Lecture Notes: Changing a Minibinder's Interface One Candidate at a Time

An arginine on a strand, with greasy side chains around it and acidic ones farther along, gives this binding site its character. The site belongs to a DUF2795 domain-containing protein from Actinomycetota, and the binder was a 94-residue helical minibinder. No one made or tested any of the proteins described here: the structures and the outcomes alike were computed, and every statement about binding is a prediction.

Target sequence: MRIRFKFHDNAKPGARAEVLDGLPADAERLFPAETDPELAALYVTAVADADGAEALQHLQRSAAVEFAEPEPERRLHLPEELEGD
Starting binder sequence: SSSGALSRLLNEILKERLGKGEEVLDVVFEALEEIKNIIAEVPDPTLRENALEEADFVIEYFKGFSKERAAKYKKMIVKAAQNAVKNIDRLLAQ

Backbone model:
Amino acid sequence: MRIRFKFHDNAKPGARAEVLDGLPADAERLFPAETDPELAALYVTAVADADGAEALQHLQRSAAVEFAEPEPERRLHLPEELEGD
Amino acid sequence: SSSGALSRLLNEILKERLGKGEEVLDVVFEALEEIKNIIAEVPDPTLRENALEEADFVIEYFKGFSKERAAKYKKMIVKAAQNAVKNIDRLLAQ
Repeated sequence: MRIRFKFHDNAKPGARAEVLDGLPADAERLFPAETDPELAALYVTAVADADGAEALQHLQRSAAVEFAEPEPERRLHLPEELEGD
Repeated sequence: SSSGALSRLLNEILKERLGKGEEVLDVVFEALEEIKNIIAEVPDPTLRENALEEADFVIEYFKGFSKERAAKYKKMIVKAAQNAVKNIDRLLAQ
């Protein structure tokens, strides 16, 4: 289960770290090299489906988190390697 | 920046259609799909896939935003699209 979330632009690094430490899996920035504070605050975490409800609730309850919601299941354009559809 | 053709295309579409008051995600998603059609002509399959992925990261990240949320985050959504297309231009310039 993938969850998209954003910290408030002014959330202190310690508050962000505390939220991230409470997640069942690592989270990554959407744009790792971006310096714009608004874009730097965009995150994604991939958690086990069994952990999804707790992870989402943790993020949605956190004061440092501006929004959190599940990503729709997605299929990126992939190399044509699969035998079937 | 004037460093890439796809960035210029995106910025022209954004200026025209957002200037007319069209919804930000409608404009951004349609612009990114047009850019993906251009990327589909890239002959190197690895380069093509990496460039398509950059566009898809933005499309998927904002997919399903309500109209109200998209309006609230309009500037951020535009910045994200511009950043993704800048990255695509850099990939294709190699």

The arginine is target Arg4. Around it the site offered Phe5, Leu30, Phe31, Leu39, Leu42 and Phe67, along with the acidic residues Asp36, Glu38, Glu66 and Glu69. In the starting model, the binder met this surface with helix 3, the loop after it, and helix 4. Binder Tyr61 on helix 3 packed on Arg4, Leu30, Leu42 and Val44. Its backbone hydrogen-bonded to Arg4, and its side chain hydrogen-bonded to the backbone of Phe5 and Tyr43. Each candidate below was compared with the parent, the best design up to that point.

1. Candidate 1 carried M76N + A80G, both on helix 4 of the binder. It came out behind in the prediction, so the parent stayed as it was. In the parent, Met76 packed on target Lys6, Glu38 and Leu42, while Ala80 packed on target Phe31. The model gave no reliable placement for the candidate, so its new contacts could not be read. A likely reason is the loss of nonpolar surface, since asparagine is polar and glycine has no side chain to pack. The two effects could not be separated.

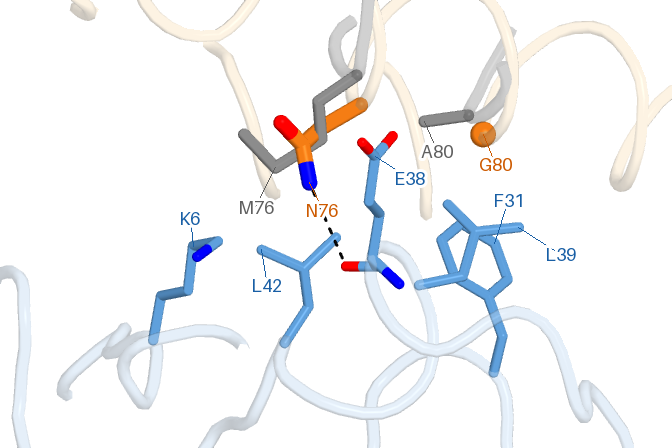
Close-up of M76N + A80G, with the old side chains in gray, the new ones in orange, and target residues Lys6, Phe31, Glu38, Leu39 and Leu42 in blue. Throughout, dashed lines are the polar contacts of just the one model drawn; the discussion ignores those that don't recur across predictions.

2. Candidate 2 combined Y61N on helix 3 with M76K on helix 4. In the prediction it came out far behind, and the parent was kept. Tyr61 had supplied packing on target Arg4, Leu30, Leu42 and Val44 as well as its hydrogen bonds, and Met76 had packed on Lys6, Glu38 and Leu42. The binding mode of the candidate was too uncertain to interpret. Asparagine lacks an aromatic ring, which may have cost much of the packing at 61, and lysine at 76 brought a positive charge near target Lys6. The share of each replacement remained unknown.

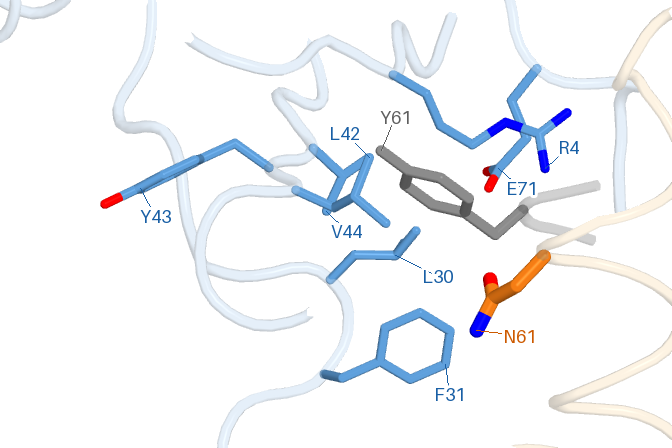
Close-up of Y61N, with target residues Arg4, Leu30, Phe31, Leu42, Tyr43, Val44 and Glu71.

3. Candidate 3 made four replacements: Y61D on helix 3, F65L in the following loop, and K79Y + K86Y on helix 4. It fell far behind the parent in the prediction and was not carried forward. Beyond the role of Tyr61, parent Phe65 packed on target Arg4 and Phe67. Lys79 formed salt bridges with Asp36 and Glu38 and packed on Asp36 and Leu39, while Lys86 only grazed Glu34. No trustworthy pose emerged for the candidate. The lost aromatic rings at 61 and 65 and the lost positive charge at 79 are all plausible causes, but nothing here ranked them.

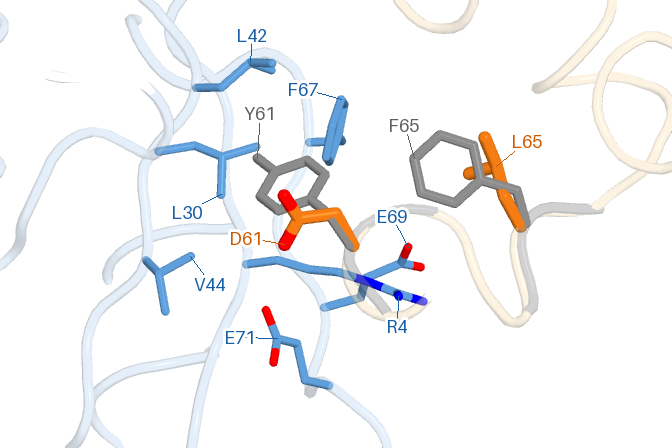
Close-up of Y61D + F65L, with the variant laid onto the earlier design's pose and target residues Arg4, Leu30, Leu42, Val44, Phe67, Glu69 and Glu71.

4. Candidate 4 joined E49V + E53L on helix 3 to K79N + A80L on helix 4. The prediction placed it far behind, leaving the parent unchanged. Glu49 and Glu53 had no steady contact with the target, so the visible stakes lay at 79 and 80: the salt bridges to target Asp36 and Glu38, and the packing on Phe31. Again the model did not commit to a binding mode. Asparagine carries no charge, so the salt bridges could not have survived that replacement. Whether this dominated the result is an inference the bundle could not test.

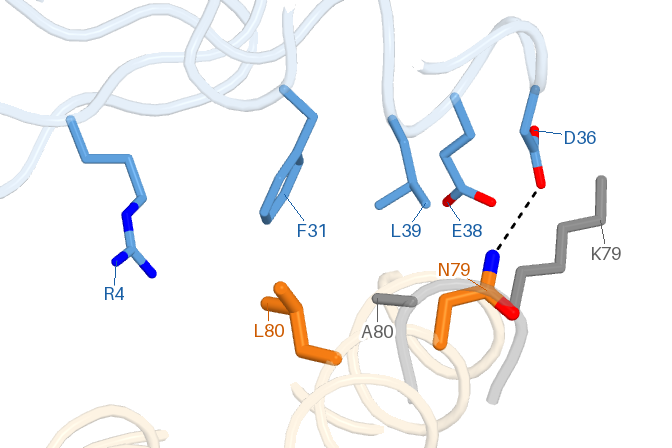
Close-up of K79N + A80L, with target residues Arg4, Phe31, Asp36, Glu38 and Leu39.

5. Candidate 5 carried E60N + Y61F, neighbors on helix 3. It came out ahead in the prediction and became the parent. Glu60 had merely brushed target Arg4 and Arg74; Asn60 made a backbone hydrogen bond to Arg4 and packed on Arg74. Phe61 kept the backbone hydrogen bond to Arg4 and the earlier packing, and added Phe67. It gave up the side-chain hydrogen bonds to the backbone of Phe5 and Tyr43. Elsewhere, Lys79 gained packing on Glu38. The all-carbon ring may have suited this greasy patch, but the pair was tested together, so neither replacement earned sole credit.

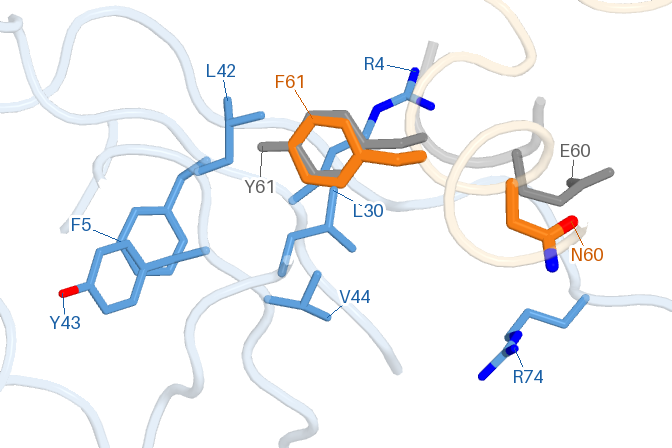
Close-up of Y61F + E60N, with target residues Arg4, Phe5, Leu30, Leu42, Tyr43, Val44 and Arg74.

6. Candidate 6 replaced two adjacent phenylalanines on helix 3, F61K + F62L. It came out behind in the prediction, and the parent held. Lys61 kept its backbone hydrogen bond to target Arg4 but packed only on Leu30 and Phe31, losing Arg4, Leu42, Val44 and Phe67. Residue 62 made only marginal contact before and after. The pose shifted: binder Phe65 moved from Phe67 toward Leu30 and Leu42, Ser66 gained a hydrogen bond to Glu69, and Lys63 lost its contacts with Arg4 and Pro72. A positive chain in place of an aromatic ring, beside Arg4, is a reasonable suspect.

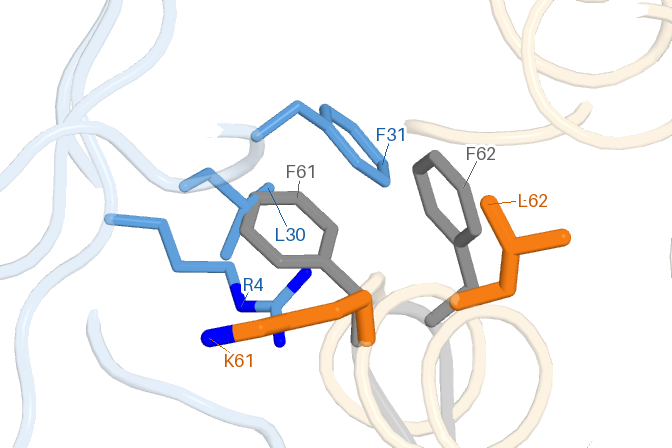
Close-up of F61K + F62L, with the old binder laid onto the new pose and target residues Arg4, Leu30 and Phe31.

7. Candidate 7 was a single replacement, E41K on helix 2. It came out level with the parent in the prediction, and the parent was retained. Neither Glu41 nor Lys41 had a steady contact with the target. Reversing the charge there therefore changed nothing visible at the interface, which fits the flat result.

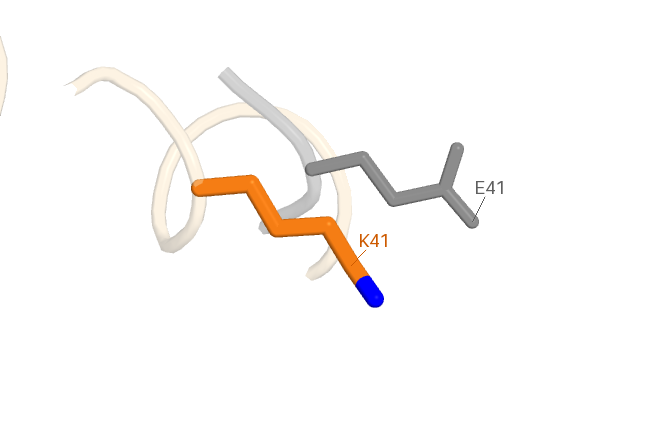
Close-up of E41K, where no target residue is close enough to be drawn.

8. Candidate 8 brought together E49R + F61Y on helix 3 and R69Y + N83I on helix 4. In the prediction it came out behind, so the parent stayed. Tyr61 regained side-chain hydrogen bonds to the backbone of target Phe5 and Tyr43, but lost packing on Val44 and Phe67. Ile83 added Glu34 to the packing on Phe31 and Leu39. Against that, Arg49 lost the hydrogen bond Glu49 had made to His77, and Lys79 lost packing on Glu38. Tyr69 packed on Phe67 and Glu69 but could not replace Arg69's salt bridge with Glu69. That missing charge pair may have mattered most, though the mixture left this open.

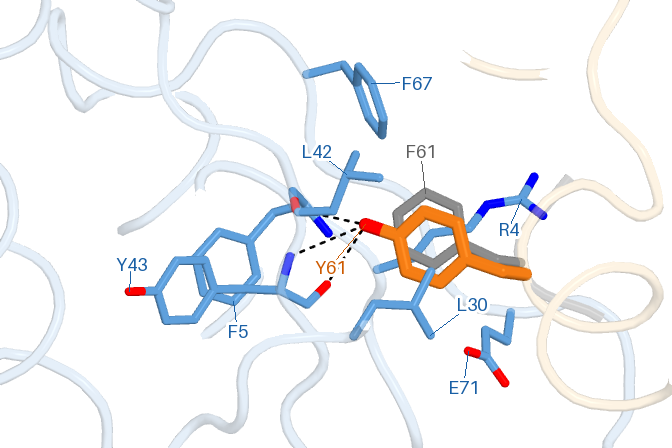
Close-up of F61Y, with target residues Arg4, Phe5, Leu30, Leu42, Tyr43, Phe67 and Glu71.

9. Candidate 9 tested K63S alone, in the loop after helix 3. It came out ahead in the prediction and became the parent. Ser63 kept the backbone hydrogen bond to target Arg4, while the packing of Lys63 on Pro72 disappeared. The contacts alone do not explain a gain. One possible reason is that removing a positive charge near Arg4 eased repulsion. Because this was the only replacement, the predicted benefit belonged to it.

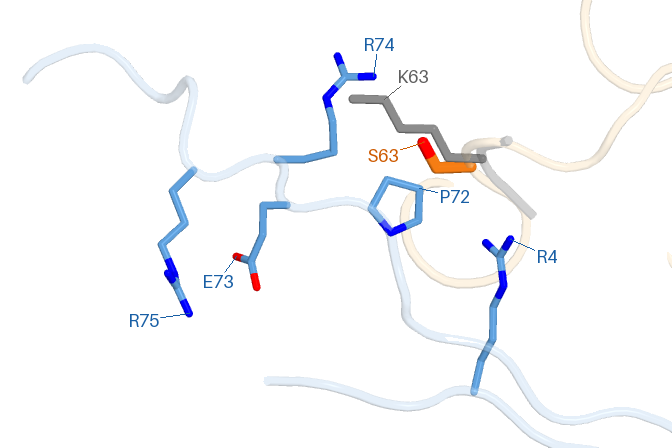
Close-up of K63S, with target residues Arg4, Pro72, Glu73, Arg74 and Arg75.

10. Candidate 10 combined L52A on helix 3, F65E in the loop, and M76K + A80M on helix 4. It trailed the parent by a wide margin in the prediction and was set aside. Leu52 had only grazed target Leu82, whereas Phe65 packed on Arg4 and Phe67, Met76 on Lys6, Glu38 and Leu42, and Ala80 on Phe31. The candidate's pose could not be relied on. Charged side chains replaced nonpolar ones at 65 and 76, probably a poor exchange on packed surfaces, but the contribution of each replacement stayed hidden.

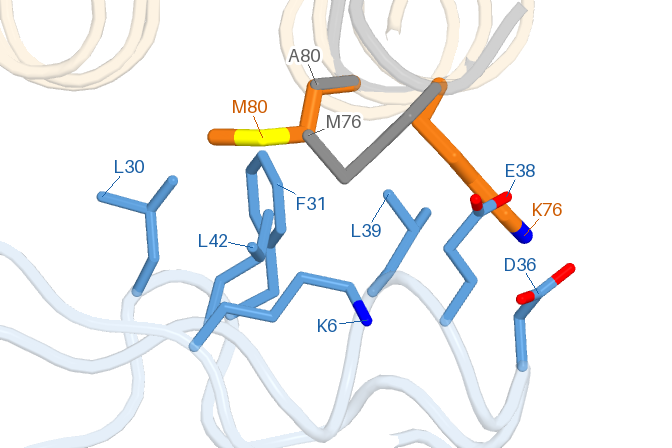
Close-up of M76K + A80M, with the variant laid onto the earlier design's pose and target residues Lys6, Leu30, Phe31, Asp36, Glu38, Leu39 and Leu42.

11. Candidate 11 made one replacement, Y73N on helix 4. It came out behind in the prediction, and the parent was kept. Tyr73 had hydrogen-bonded to target Glu66 and packed on both Glu66 and Phe67. Asn73 kept only a glancing contact with Glu66. The smaller side chain, with no aromatic ring, probably could not cover Phe67. Here the predicted loss could be assigned to position 73 itself.

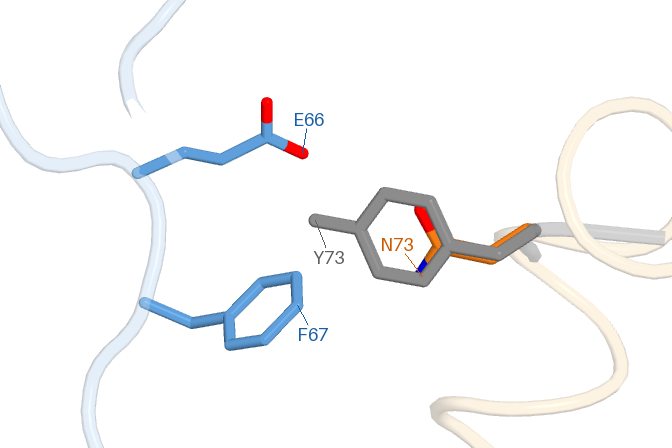
Close-up of Y73N, with target residues Glu66 and Phe67.

12. Candidate 12 paired K36G on helix 2 with F61K on helix 3. The prediction put it far behind, and the parent remained. Lys36 had no steady target contact, while Phe61 packed on target Arg4, Leu30, Leu42, Val44 and Phe67. No dependable pose was available for the candidate. Replacing the ring with a positive chain near Arg4 again offers a plausible reason, although a glycine within a helix could also have disturbed the binder.

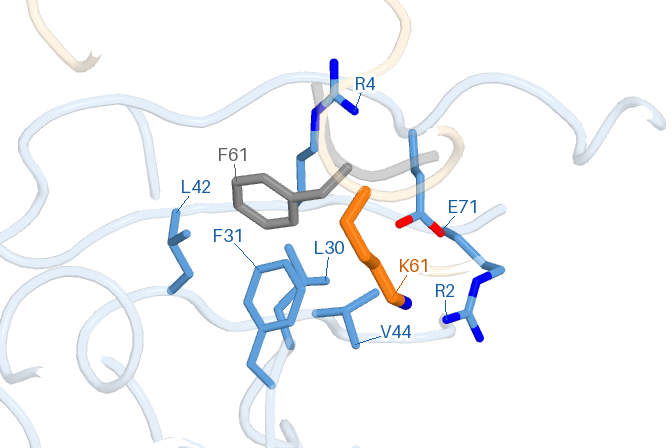
Close-up of F61K, with target residues Arg2, Arg4, Leu30, Phe31, Leu42, Val44 and Glu71.

13. Candidate 13 carried N83L + N87L, both on helix 4. It came out ahead in the prediction and became the parent. Asn83 had packed on target Leu39; Leu83 packed on Phe31, Glu34 and Leu39. Residue 87 only skimmed Phe31 before and after. A nonpolar side chain at 83 plausibly suited Phe31 and Leu39 better than a polar one, but position 87 changed at the same time.

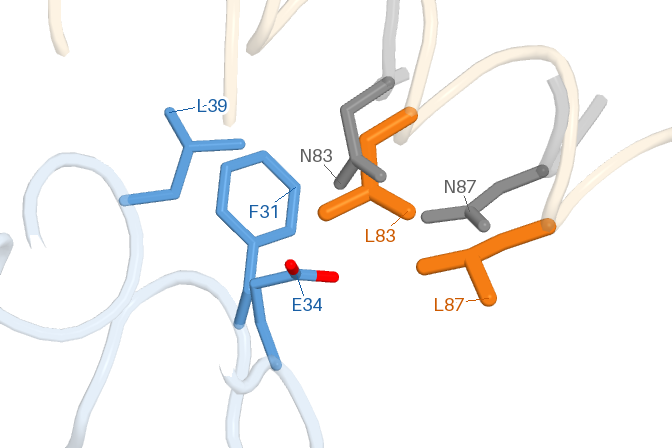
Close-up of N83L + N87L, with target residues Phe31, Glu34 and Leu39.

14. Candidate 14 combined F65L in the loop with R69H + Y73N + A80L on helix 4. It came out far behind in the prediction, so the parent stood. Leu65 kept target Phe67 but lost Arg4. His69 packed on Phe67 and hydrogen-bonded to Glu69, without the former salt bridge. Asn73 held its hydrogen bond to Glu66 but lost its packing, and Leu80 still packed on Phe31. The pose shifted: Met76 gained Phe67, while Val58 lost Phe31 and Phe61 lost Leu42 and Val44. Losing two aromatic side chains may have weakened the modelled packing, but no single replacement could be blamed.

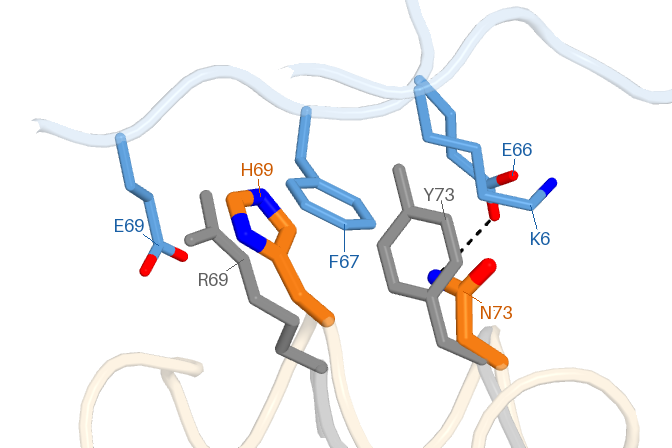
Close-up of Y73N + R69H, with the old binder laid onto the new pose and target residues Lys6, Glu66, Phe67 and Glu69.

15. Candidate 15 made two replacements on helix 4, M76L + A80I. In the prediction it came out far behind, and the parent was unchanged. Met76 had packed on target Lys6, Glu38 and Leu42, and Ala80 on Phe31. The candidate had no reliably modelled pose. Both new side chains were nonpolar, so lost greasiness is not an obvious explanation. The extra bulk of isoleucine at 80 may have been hard to accommodate, but the contacts do not establish it.

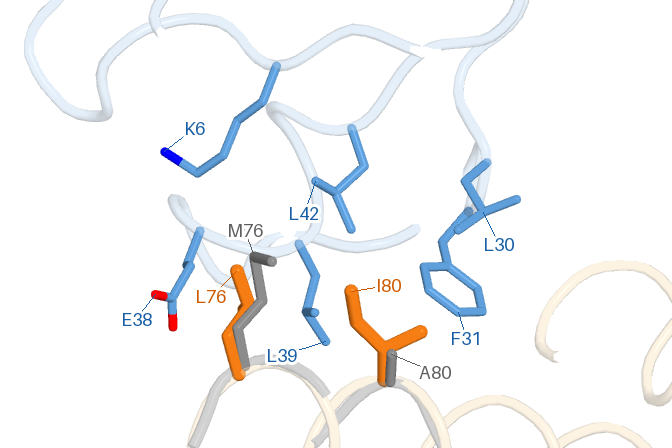
Close-up of M76L + A80I, with the variant laid onto the earlier design's pose and target residues Lys6, Leu30, Phe31, Glu38, Leu39 and Leu42.

16. Candidate 16 joined F57W on helix 3 to Y73I + K79L + A80M on helix 4. It landed far behind the parent in the prediction and was not adopted. Phe57 had barely reached target Leu30. Tyr73 had met Glu66 and Phe67, Lys79 had paired with Asp36 and Glu38, and Ala80 had packed on Phe31. The model did not settle on a pose. Leucine cannot form Lys79's salt bridges, which offers one likely reason among several changes.

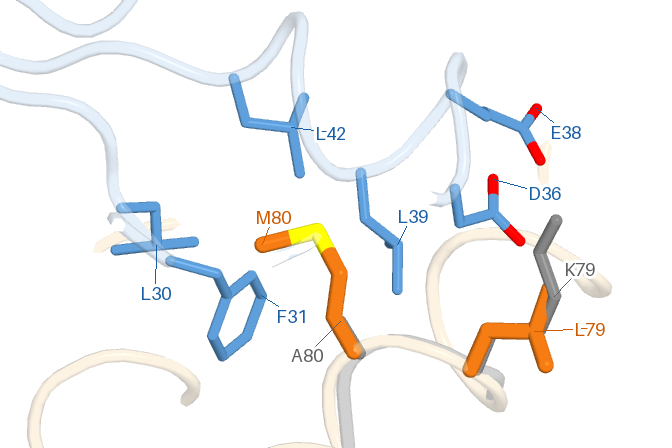
Close-up of K79L + A80M, with the variant laid onto the earlier design's pose and target residues Leu30, Phe31, Asp36, Glu38, Leu39 and Leu42.

17. Candidate 17 combined E34K on helix 2, F57A + F61W on helix 3, and L83A on helix 4. It came out ahead in the prediction and became the parent. Residue 34 had no steady target contact in either form, and residue 57 touched Leu30 only lightly in both. Trp61 kept its backbone hydrogen bond to target Arg4 and packed on Arg4, Phe5, Leu30, Leu42 and Phe67. Its side chain also hydrogen-bonded to the backbone of Tyr43, though packing on Val44 was lost. Ala83 kept Phe31 but gave up Glu34 and Leu39. Tryptophan's large aromatic surface may explain the gain, but the four replacements were not separated.

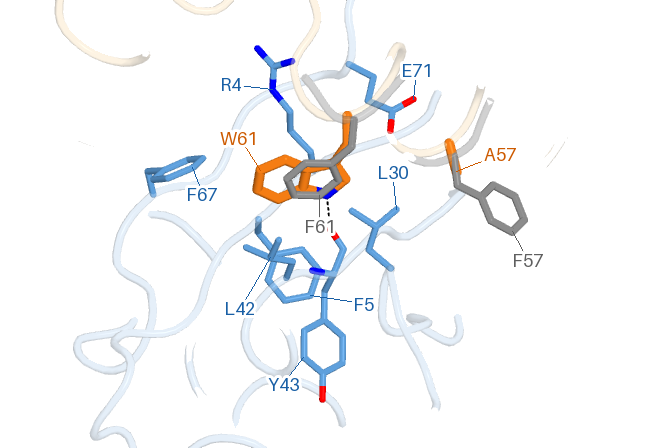
Close-up of F61W + F57A, with target residues Arg4, Phe5, Leu30, Leu42, Tyr43, Phe67 and Glu71.

Candidate 17 was the best design overall, and the prediction placed it far ahead of the starting binder. Relative to that start, it carried E34K + F57A + E60N + Y61W + K63S + N83A + N87L.

Final binder sequence: SSSGALSRLLNEILKERLGKGEEVLDVVFEALEKIKNIIAEVPDPTLRENALEEADAVINWFSGFSKERAAKYKKMIVKAAQAAVKLIDRLLAQ

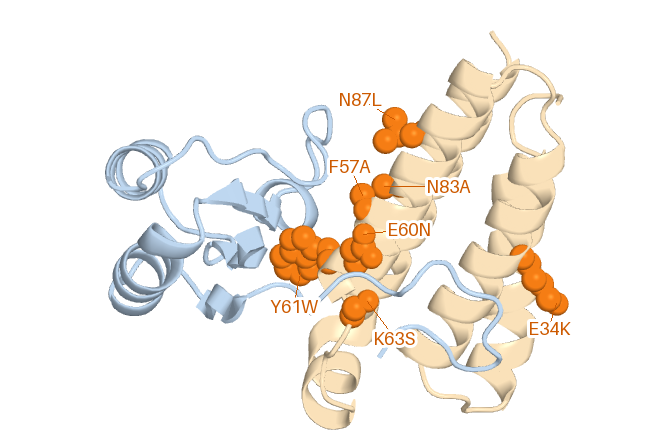
The whole final complex, with the target in pale blue, the binder in pale orange, and the side chains that differ from the start as orange spheres.

What did this target want from a binder? The predictions favored a broad aromatic side chain at binder position 61, against target Arg4, Leu30, Leu42 and Phe67. Phenylalanine and tryptophan appeared in candidates that came out ahead, while asparagine, aspartate and lysine appeared only in ones that came out behind. Tyrosine was less clear, since its return came with other replacements. Position 73 favored tyrosine over asparagine, a comparison made in isolation, for contact with Glu66 and Phe67. Phenylalanine at 65 also looked worth keeping, though it was never tested alone.

Charge had its own places. Arg69 faced Glu69, and Lys79 faced Asp36 and Glu38; every candidate that removed either positive charge came out behind, always alongside other changes. At 63, serine was favored over lysine in a single-replacement test.

Met76 and Ala80 were best left alone: polar, charged and nonpolar alternatives at 76, and both smaller and larger ones at 80, all sat in candidates that came out behind, though never by themselves. Position 83 tolerated leucine or alanine near Phe31, with the separate effect of each unresolved. The predictions therefore favored keeping the aromatic and charge-paired contacts, avoiding polar or charged side chains on the greasy patch, and testing bundled changes one at a time before trusting any of them.